Nanobody substitutions at the surface of cytidine deaminase

The target was cytidine deaminase, an enzyme that converts cytidine to uridine. The site combined an exposed edge strand with the helices and loops beside it.

Target sequence: MTDTSALDPEDRKIVTLARSARARNGVPEGAAVRDETGRTYVAGTVDLDSLKLSALRTAVAMAVASGAKSLEAAAVVTEAETASDADRAAVRDLGGPQTPVLVAGPDGTVRETVTAG

Starting nanobody (VHH): QLQLVESGGGLVQAGGSLRLSCTASGFVDGMGWFRQGPGKEREFVASISKSSGSTYYADSVKGRFTISRDNAKNTLYLQMNSLKSEDTAVYYCAAVQFIDEDGGLFEEEIDYWGKGTRVTVSS

Structure prediction before any mutation:
Amino acid sequence: MTDTSALDPEDRKIVTLARSARARNGVPEGAAVRDETGRTYVAGTVDLDSLKLSALRTAVAMAVASGAKSLEAAAVVTEAETASDADRAAVRDLGGPQTPVLVAGPDGTVRETVTAG
Amino acid sequence: QLQLVESGGGLVQAGGSLRLSCTASGFVDGMGWFRQGPGKEREFVASISKSSGSTYYADSVKGRFTISRDNAKNTLYLQMNSLKSEDTAVYYCAAVQFIDEDGGLFEEEIDYWGKGTRVTVSS
Repeated sequence: MTDTSALDPEDRKIVTLARSARARNGVPEGAAVRDETGRTYVAGTVDLDSLKLSALRTAVAMAVASGAKSLEAAAVVTEAETASDADRAAVRDLGGPQTPVLVAGPDGTVRETVTAG
Repeated sequence: QLQLVESGGGLVQAGGSLRLSCTASGFVDGMGWFRQGPGKEREFVASISKSSGSTYYADSVKGRFTISRDNAKNTLYLQMNSLKSEDTAVYYCAAVQFIDEDGGLFEEEIDYWGKGTRVTVSS
């Protein structure tokens, strides 16, 4: 069980937003990222016939498209045990390898915090 | 810090109409309305996305209420038609500081609350 005592309030908020995005949209995963100015981008899984993006990669794309230059933190709410390699790579591309990625279950309980790598 | 100021509440007969307004003192990414009736928990009423203009409504108000936003005035509106006694509540303006594609709002996502404006629907 990952020690959640390391979460500050803004990291708890992005987990909450990720959970709400997953639930509100009825999708497998929700995600949220916070950029270097504190701006937050929230997304759920995209599963169109010709366009499939994980929630976390979608949130990173929204940040990039809006002019974000880095990330302070990322969160994903998922039934999976951890963040996929592709998700972590996207976070790393924008936020760098030290960017924390909070991985939470559907109930919003953080299972682990990993770095983007 | 950022403030939300509601207006337009009052007493109205069942079947009547009322328009609520909420002005934000600064930039917010999304806005909506919640309400709390006597003895009930606060519940979602309607929301509108700033960027897309997409609107979302609770089932209990669909077809009767219309949410809209005047970005130039930084003002949110709720047009309430065909009012019922069940609509009696304190109506709260709510705002969020995050960017998403759509969806309604959950109370746990709200960054700012107004003080509320009271709507009483008499029979």

All structures and outcomes described here were predicted by a model, and none was measured in an experiment. Residues are numbered sequentially along each chain, without an antibody numbering scheme.

In the starting complex, binder I99 formed backbone hydrogen bonds with target strand residues T40 and V42, while binder F98 lay against target L17, T40 and V42. Salt bridges joined binder D29 to target R39, binder D111 to target K13, and binder D100 and E109 to target R24. Each candidate was made from, and compared with, the parent sequence, meaning the best design up to that point.

The first candidate carried G103Y, at a binder glycine that only grazed target R24. The score was essentially unchanged, and the glycine stayed. The tyrosine rested against R24, a contact that apparently added little.

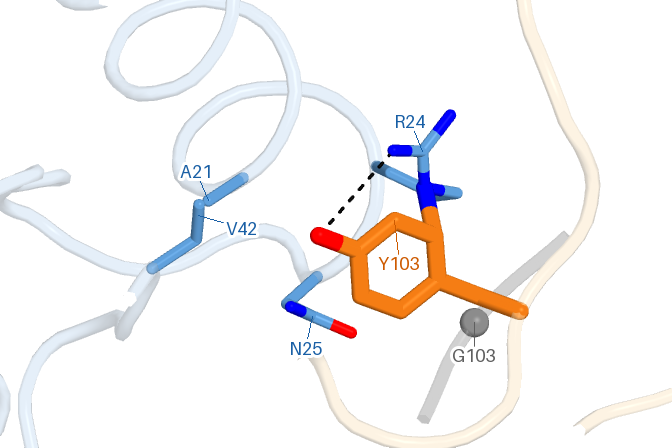
G103Y is shown with the old residue in gray, the new one in orange, and target A21, R24, N25 and V42 in blue. Here and below, any dashes link polar atoms that lie close in one sampled model; some don't hold up in repeat predictions, and the text doesn't count them.

G104Y and D111A were tried together. Binder G104 had hydrogen-bonded through its backbone to target R24, and D111 had paired with target K13. This candidate was less likely to bind, by the model. It could not be placed reliably, so neither substitution could be singled out.

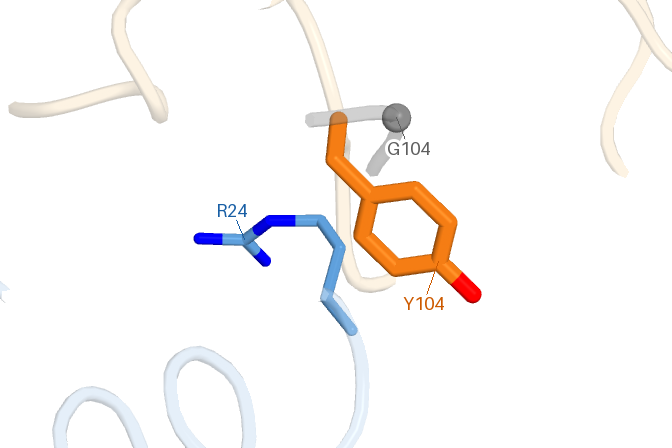
G104Y is overlaid on the parent's pose beside target R24.

E101M and D102Y replaced two acidic binder residues, the first in faint contact with target V42 and M62, the second with target R24 and N25. The modelled interface improved greatly, and this became the parent sequence. M101 formed a backbone hydrogen bond with target V42 and packed against A43, G44, V46 and M62. Y102 lay against target N25 and G44 and hydrogen-bonded to the G44 backbone, while binder F106 lost contact with target S20. This largely nonpolar patch probably suited the new side chains better than carboxylates, though the gain belonged to the pair.

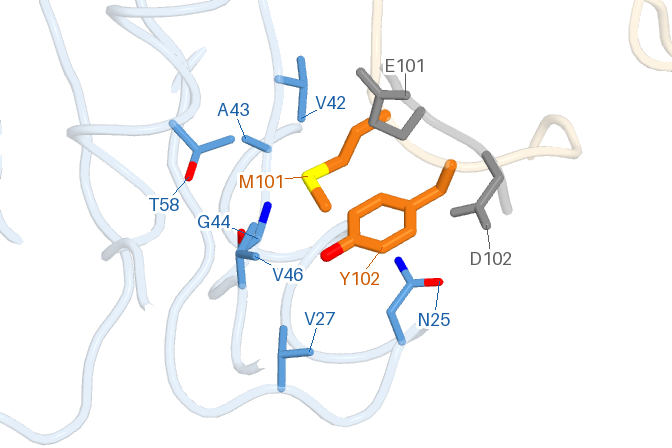
E101M and D102Y are shown with target N25, V27, V42, A43, G44, V46 and T58.

Y102N and E109S changed that tyrosine and a binder glutamate that had touched target L17, hydrogen-bonded to S20 and paired with R24. The result was far inferior by the score. No dependable pose emerged to explain the loss.

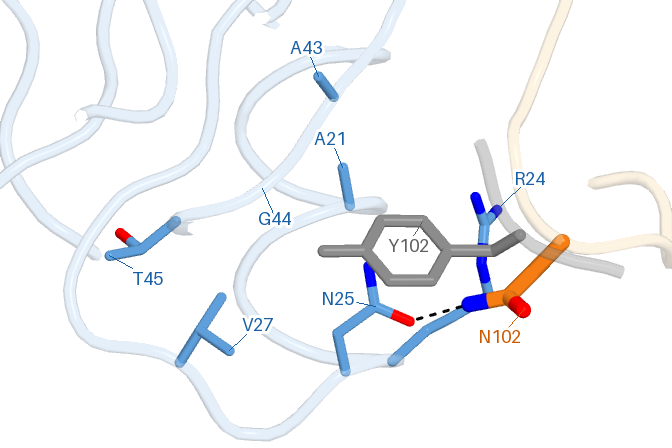
Y102N is shown near target R24, N25 and G44.

Y102M exchanged the binder's ring at target N25 and G44 for a flexible side chain. It was expected to hurt considerably. Methionine reached target N25, A43 and G44, and binder F106 regained target S20, but binder M101 lost its backbone bond to target V42 and its packing on A43 and G44. The tyrosine may therefore have helped seat its neighbor.

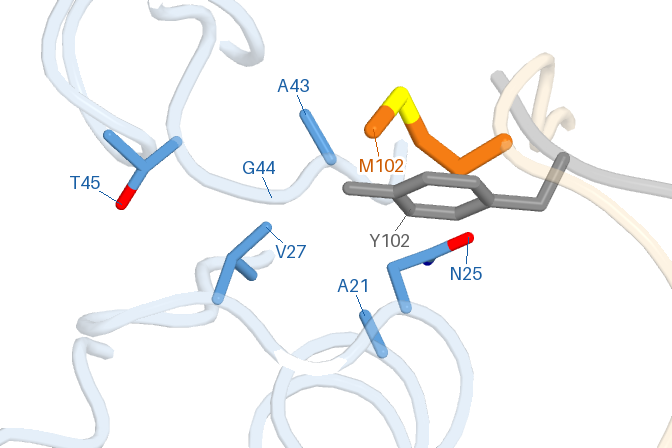
Y102M is shown with target N25, A43 and G44.

Y102H put a smaller, more polar ring at the same binder position, beside target N25 and G44. The modelled interface deteriorated sharply. Histidine kept only N25, and binder M101 lost the same strand contacts, suggesting that an aromatic ring alone was not enough.

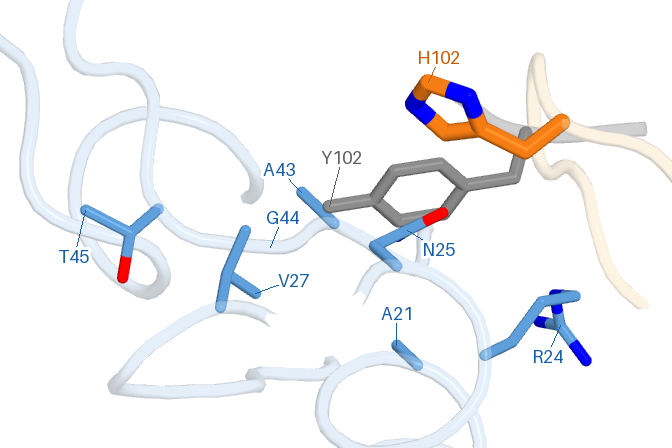
Y102H is shown among target A21, R24, N25 and G44.

F98L and Y102R altered the binder's aromatic contacts with target L17, T40 and V42 and with target N25 and G44, respectively. By the model, binding became much less likely. The pose was too uncertain to show what either substitution had done.

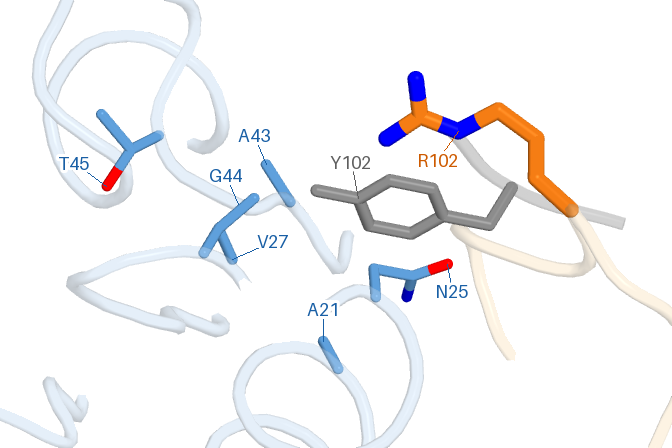
Y102R is overlaid on the parent's pose near target N25, A43 and G44.

Y102D and F106D placed acids where binder rings had met target N25 and G44, and target R24. The candidate was inferior by the score. Both aspartates formed salt bridges with R24, and D102 hydrogen-bonded to N25, but the G44 contacts disappeared, as did a backbone bond from binder Q97 to target K13. The added charge pairs seemingly could not repay those losses.

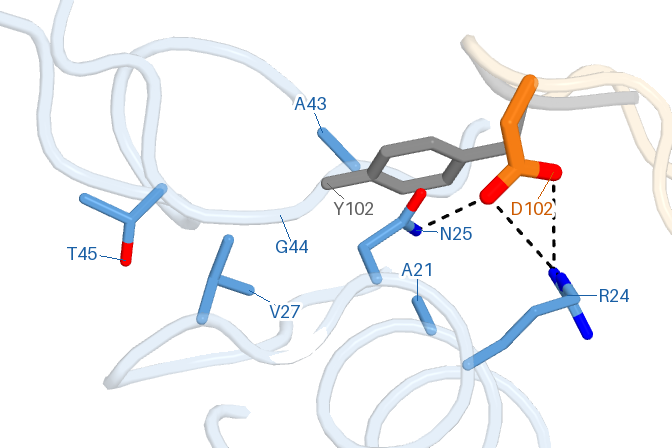
Y102D is shown with target R24, N25 and G44.

I99W enlarged the binder residue that paired with the target strand and leaned on R39 and Y41. The substitution was expected to hurt badly. Tryptophan kept the backbone bonds and Y41 but traded R39 for target M62, while binder M101 lost target V46. The bulky ring may have crowded the methionine.

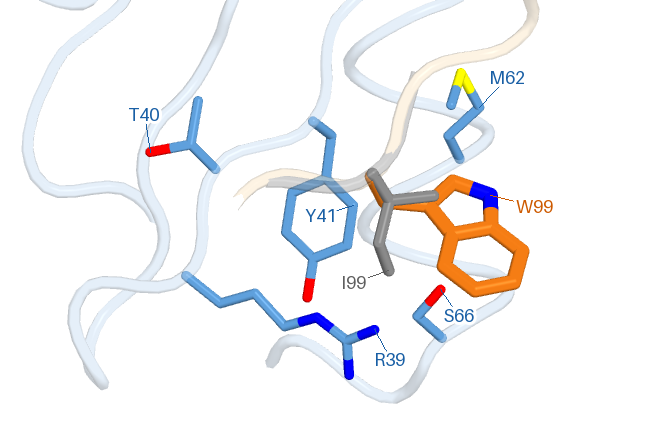
I99W is shown with target R39, T40, Y41, M62 and S66.

M101V shortened the binder residue that bonded to target V42 and spanned A43, G44, V46 and M62. This candidate was far less likely to bind, by the model. Valine only brushed M62, probably because a short, branched side chain could not reach across the patch.

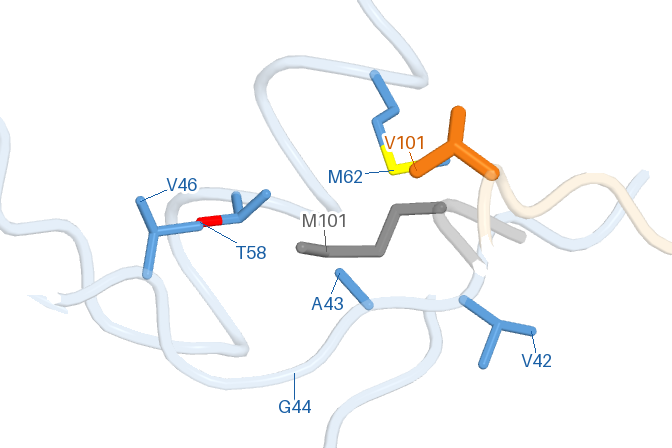
M101V is shown with target V42, A43, G44, V46 and M62.

Y102N was then made alone, at the binder's contact with target N25 and G44. The modelled interface deteriorated. Asparagine made only marginal contact with target R24 and N25, and binder M101 again lost its hold on the strand. The drop was smaller than with E109S included, suggesting that binder E109 contributed.

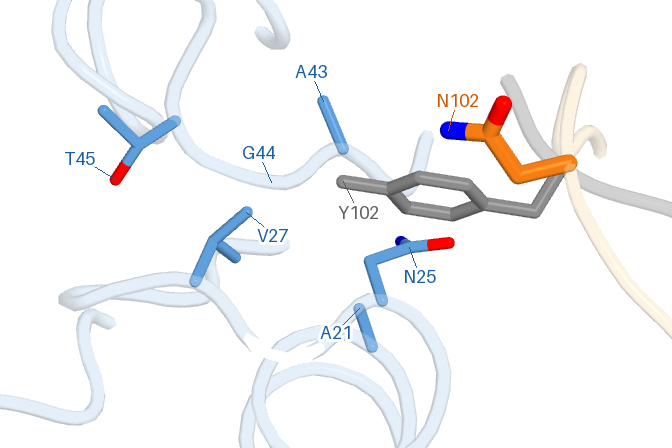
Y102N is shown beside target A21, N25 and G44.

F106V replaced a binder ring that lay on target R24. It proved superior by the score and entered the parent sequence. Valine still packed against R24, so the contacts did not explain the gain.

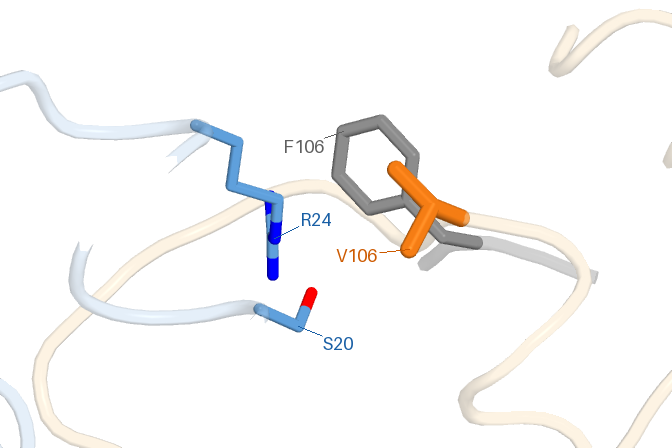
F106V is shown with target S20 and R24.

Y102S removed the binder ring that now touched target A21 as well as N25 and G44. A large deterioration of the modelled interface followed. Serine hydrogen-bonded to N25, but binder D100 lost its salt bridge to target R24, and binder M101 lost target V42 and A43. Serine was probably too small to support the loop.

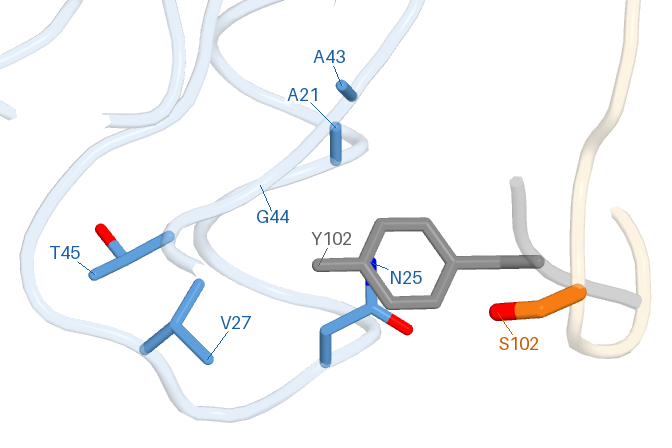
Y102S is shown with target A21, N25, A43 and G44.

M101Y introduced a ring where the binder methionine met target V42, A43, G44, V46 and M62. It was expected to hurt. The tyrosine retained only M62, and binder Y102 lost its packing on target G44, so a rigid ring seemed to fit less well than a flexible chain.

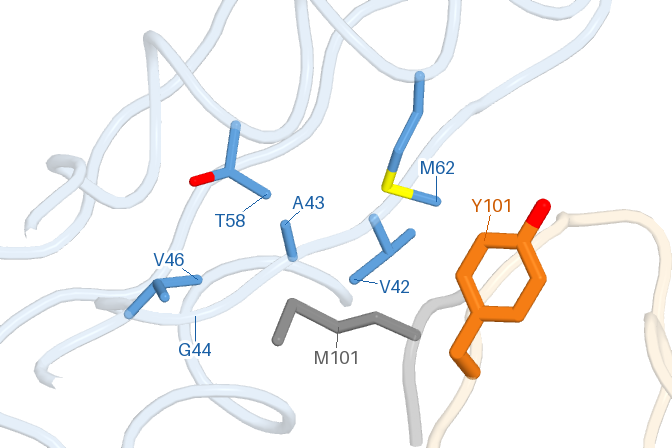
M101Y is shown with target V42, G44, V46 and M62.

D100S removed a binder acid that paired with target R24 and rested on V42. The model rated this candidate more likely to bind, and it became the parent sequence. Serine only skimmed target V42 and M62, and binder Y102 lost its hydrogen bond to target G44. These losses did not account for the gain, although shedding a charge beside nonpolar residues may have helped.

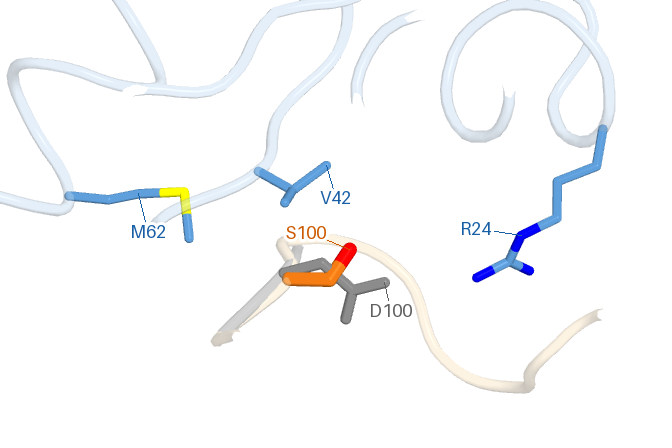
D100S is shown with target R24, V42 and M62.

M101V and V106F combined a change at the binder's contact with target V42, A43, G44, V46 and M62 with a return to phenylalanine on target R24. By the score, the pair was far inferior. V101 kept the V42 backbone bond, A43 and M62 but missed G44 and V46. F106 still touched R24, and binder Y102 gained target A43 and recovered its G44 hydrogen bond. Earlier single substitutions had favored both M101 and V106, so both changes plausibly contributed.

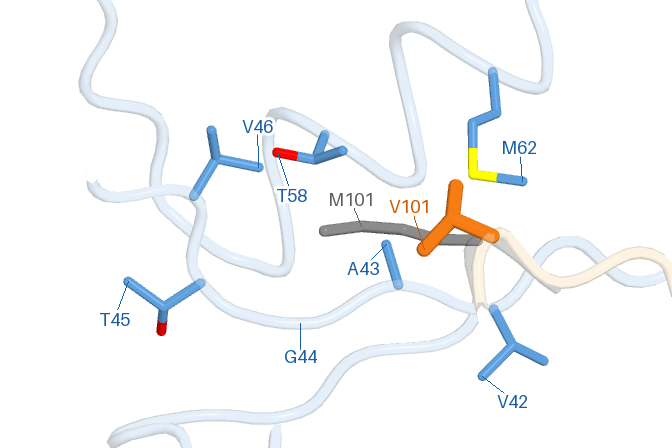
M101V is shown among target V42, A43, G44, V46 and M62.

M101A and Y102F trimmed the same binder methionine and took the hydroxyl from the tyrosine on target A21, N25 and G44. Together they were expected to hurt greatly. Phenylalanine kept that packing and added target A43, whereas alanine scarcely reached target V42 and M62. Losing the methionine was the likelier cause, but Y102F was never tested alone.

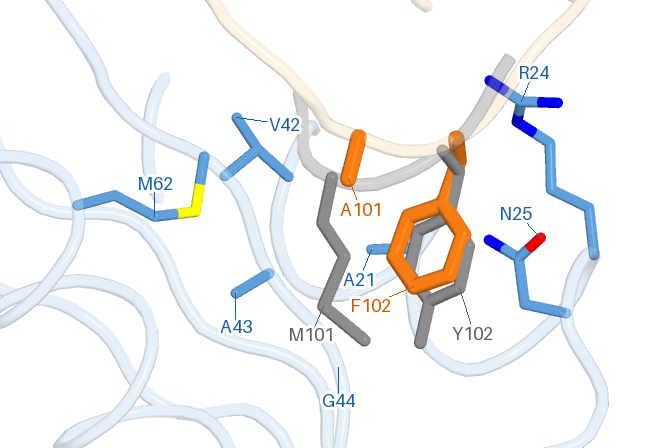
M101A and Y102F are shown with target A21, N25, V42, A43, G44 and M62.

I99V shortened the binder side chain lying against target R39 and Y41. The candidate was about level by the score, and the parent sequence was retained. Valine lost that packing but kept the backbone bonds to target T40 and V42, suggesting that those side-chain contacts mattered little.

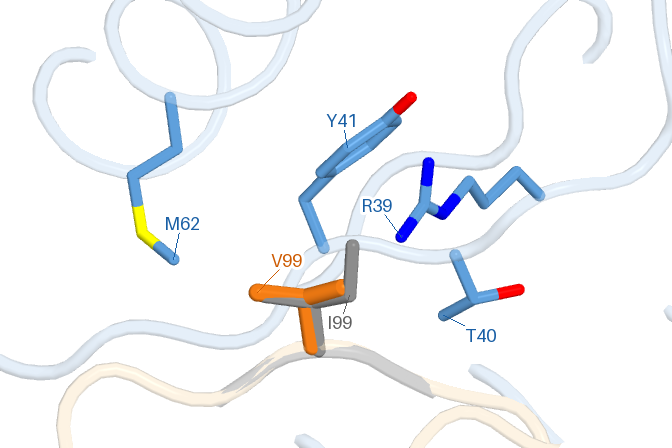
I99V is shown with target R39, T40, Y41 and M62.

The best design carried D100S, E101M, D102Y and F106V. By the model, it was far more likely to bind than the starting nanobody, and its interface was predicted with confidence.

Final nanobody: QLQLVESGGGLVQAGGSLRLSCTASGFVDGMGWFRQGPGKEREFVASISKSSGSTYYADSVKGRFTISRDNAKNTLYLQMNSLKSEDTAVYYCAAVQFISMYGGLVEEEIDYWGKGTRVTVSS

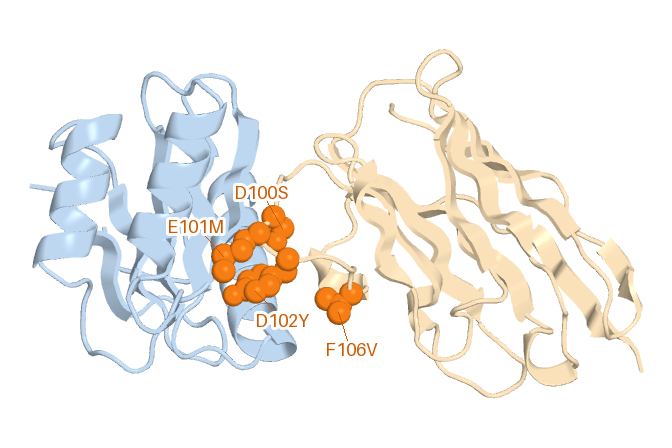
The final complex shows the target in pale blue and the binder in pale orange, with S100, M101, Y102 and V106 as orange spheres.

Overall, the predictions favored a binder loop that paired its backbone with target T40 and V42 through positions 99 and 101. Binder position 99 accepted isoleucine or valine but not tryptophan. Position 101 did best with a long, flexible, nonpolar methionine reaching target V46 and M62. Position 102 did best with tyrosine against target A21, N25 and G44, where ring packing appeared more important than the hydrogen bond, which the best design lacked. Serine was preferred to aspartate at binder position 100, and valine to phenylalanine at 106.

Around this core, the favored design kept binder F98 on target L17, T40 and V42, and the backbones of binder G103 and G104 bonded to target R24. Binder D29, E108, E109 and D111 paired with target R39, R19, R24 and K13, respectively, though none of these acids was changed alone. The predictions argued against short or aromatic residues at 101, against smaller polar or flexible replacements at 102, and against trading packing for extra salt bridges to target R24.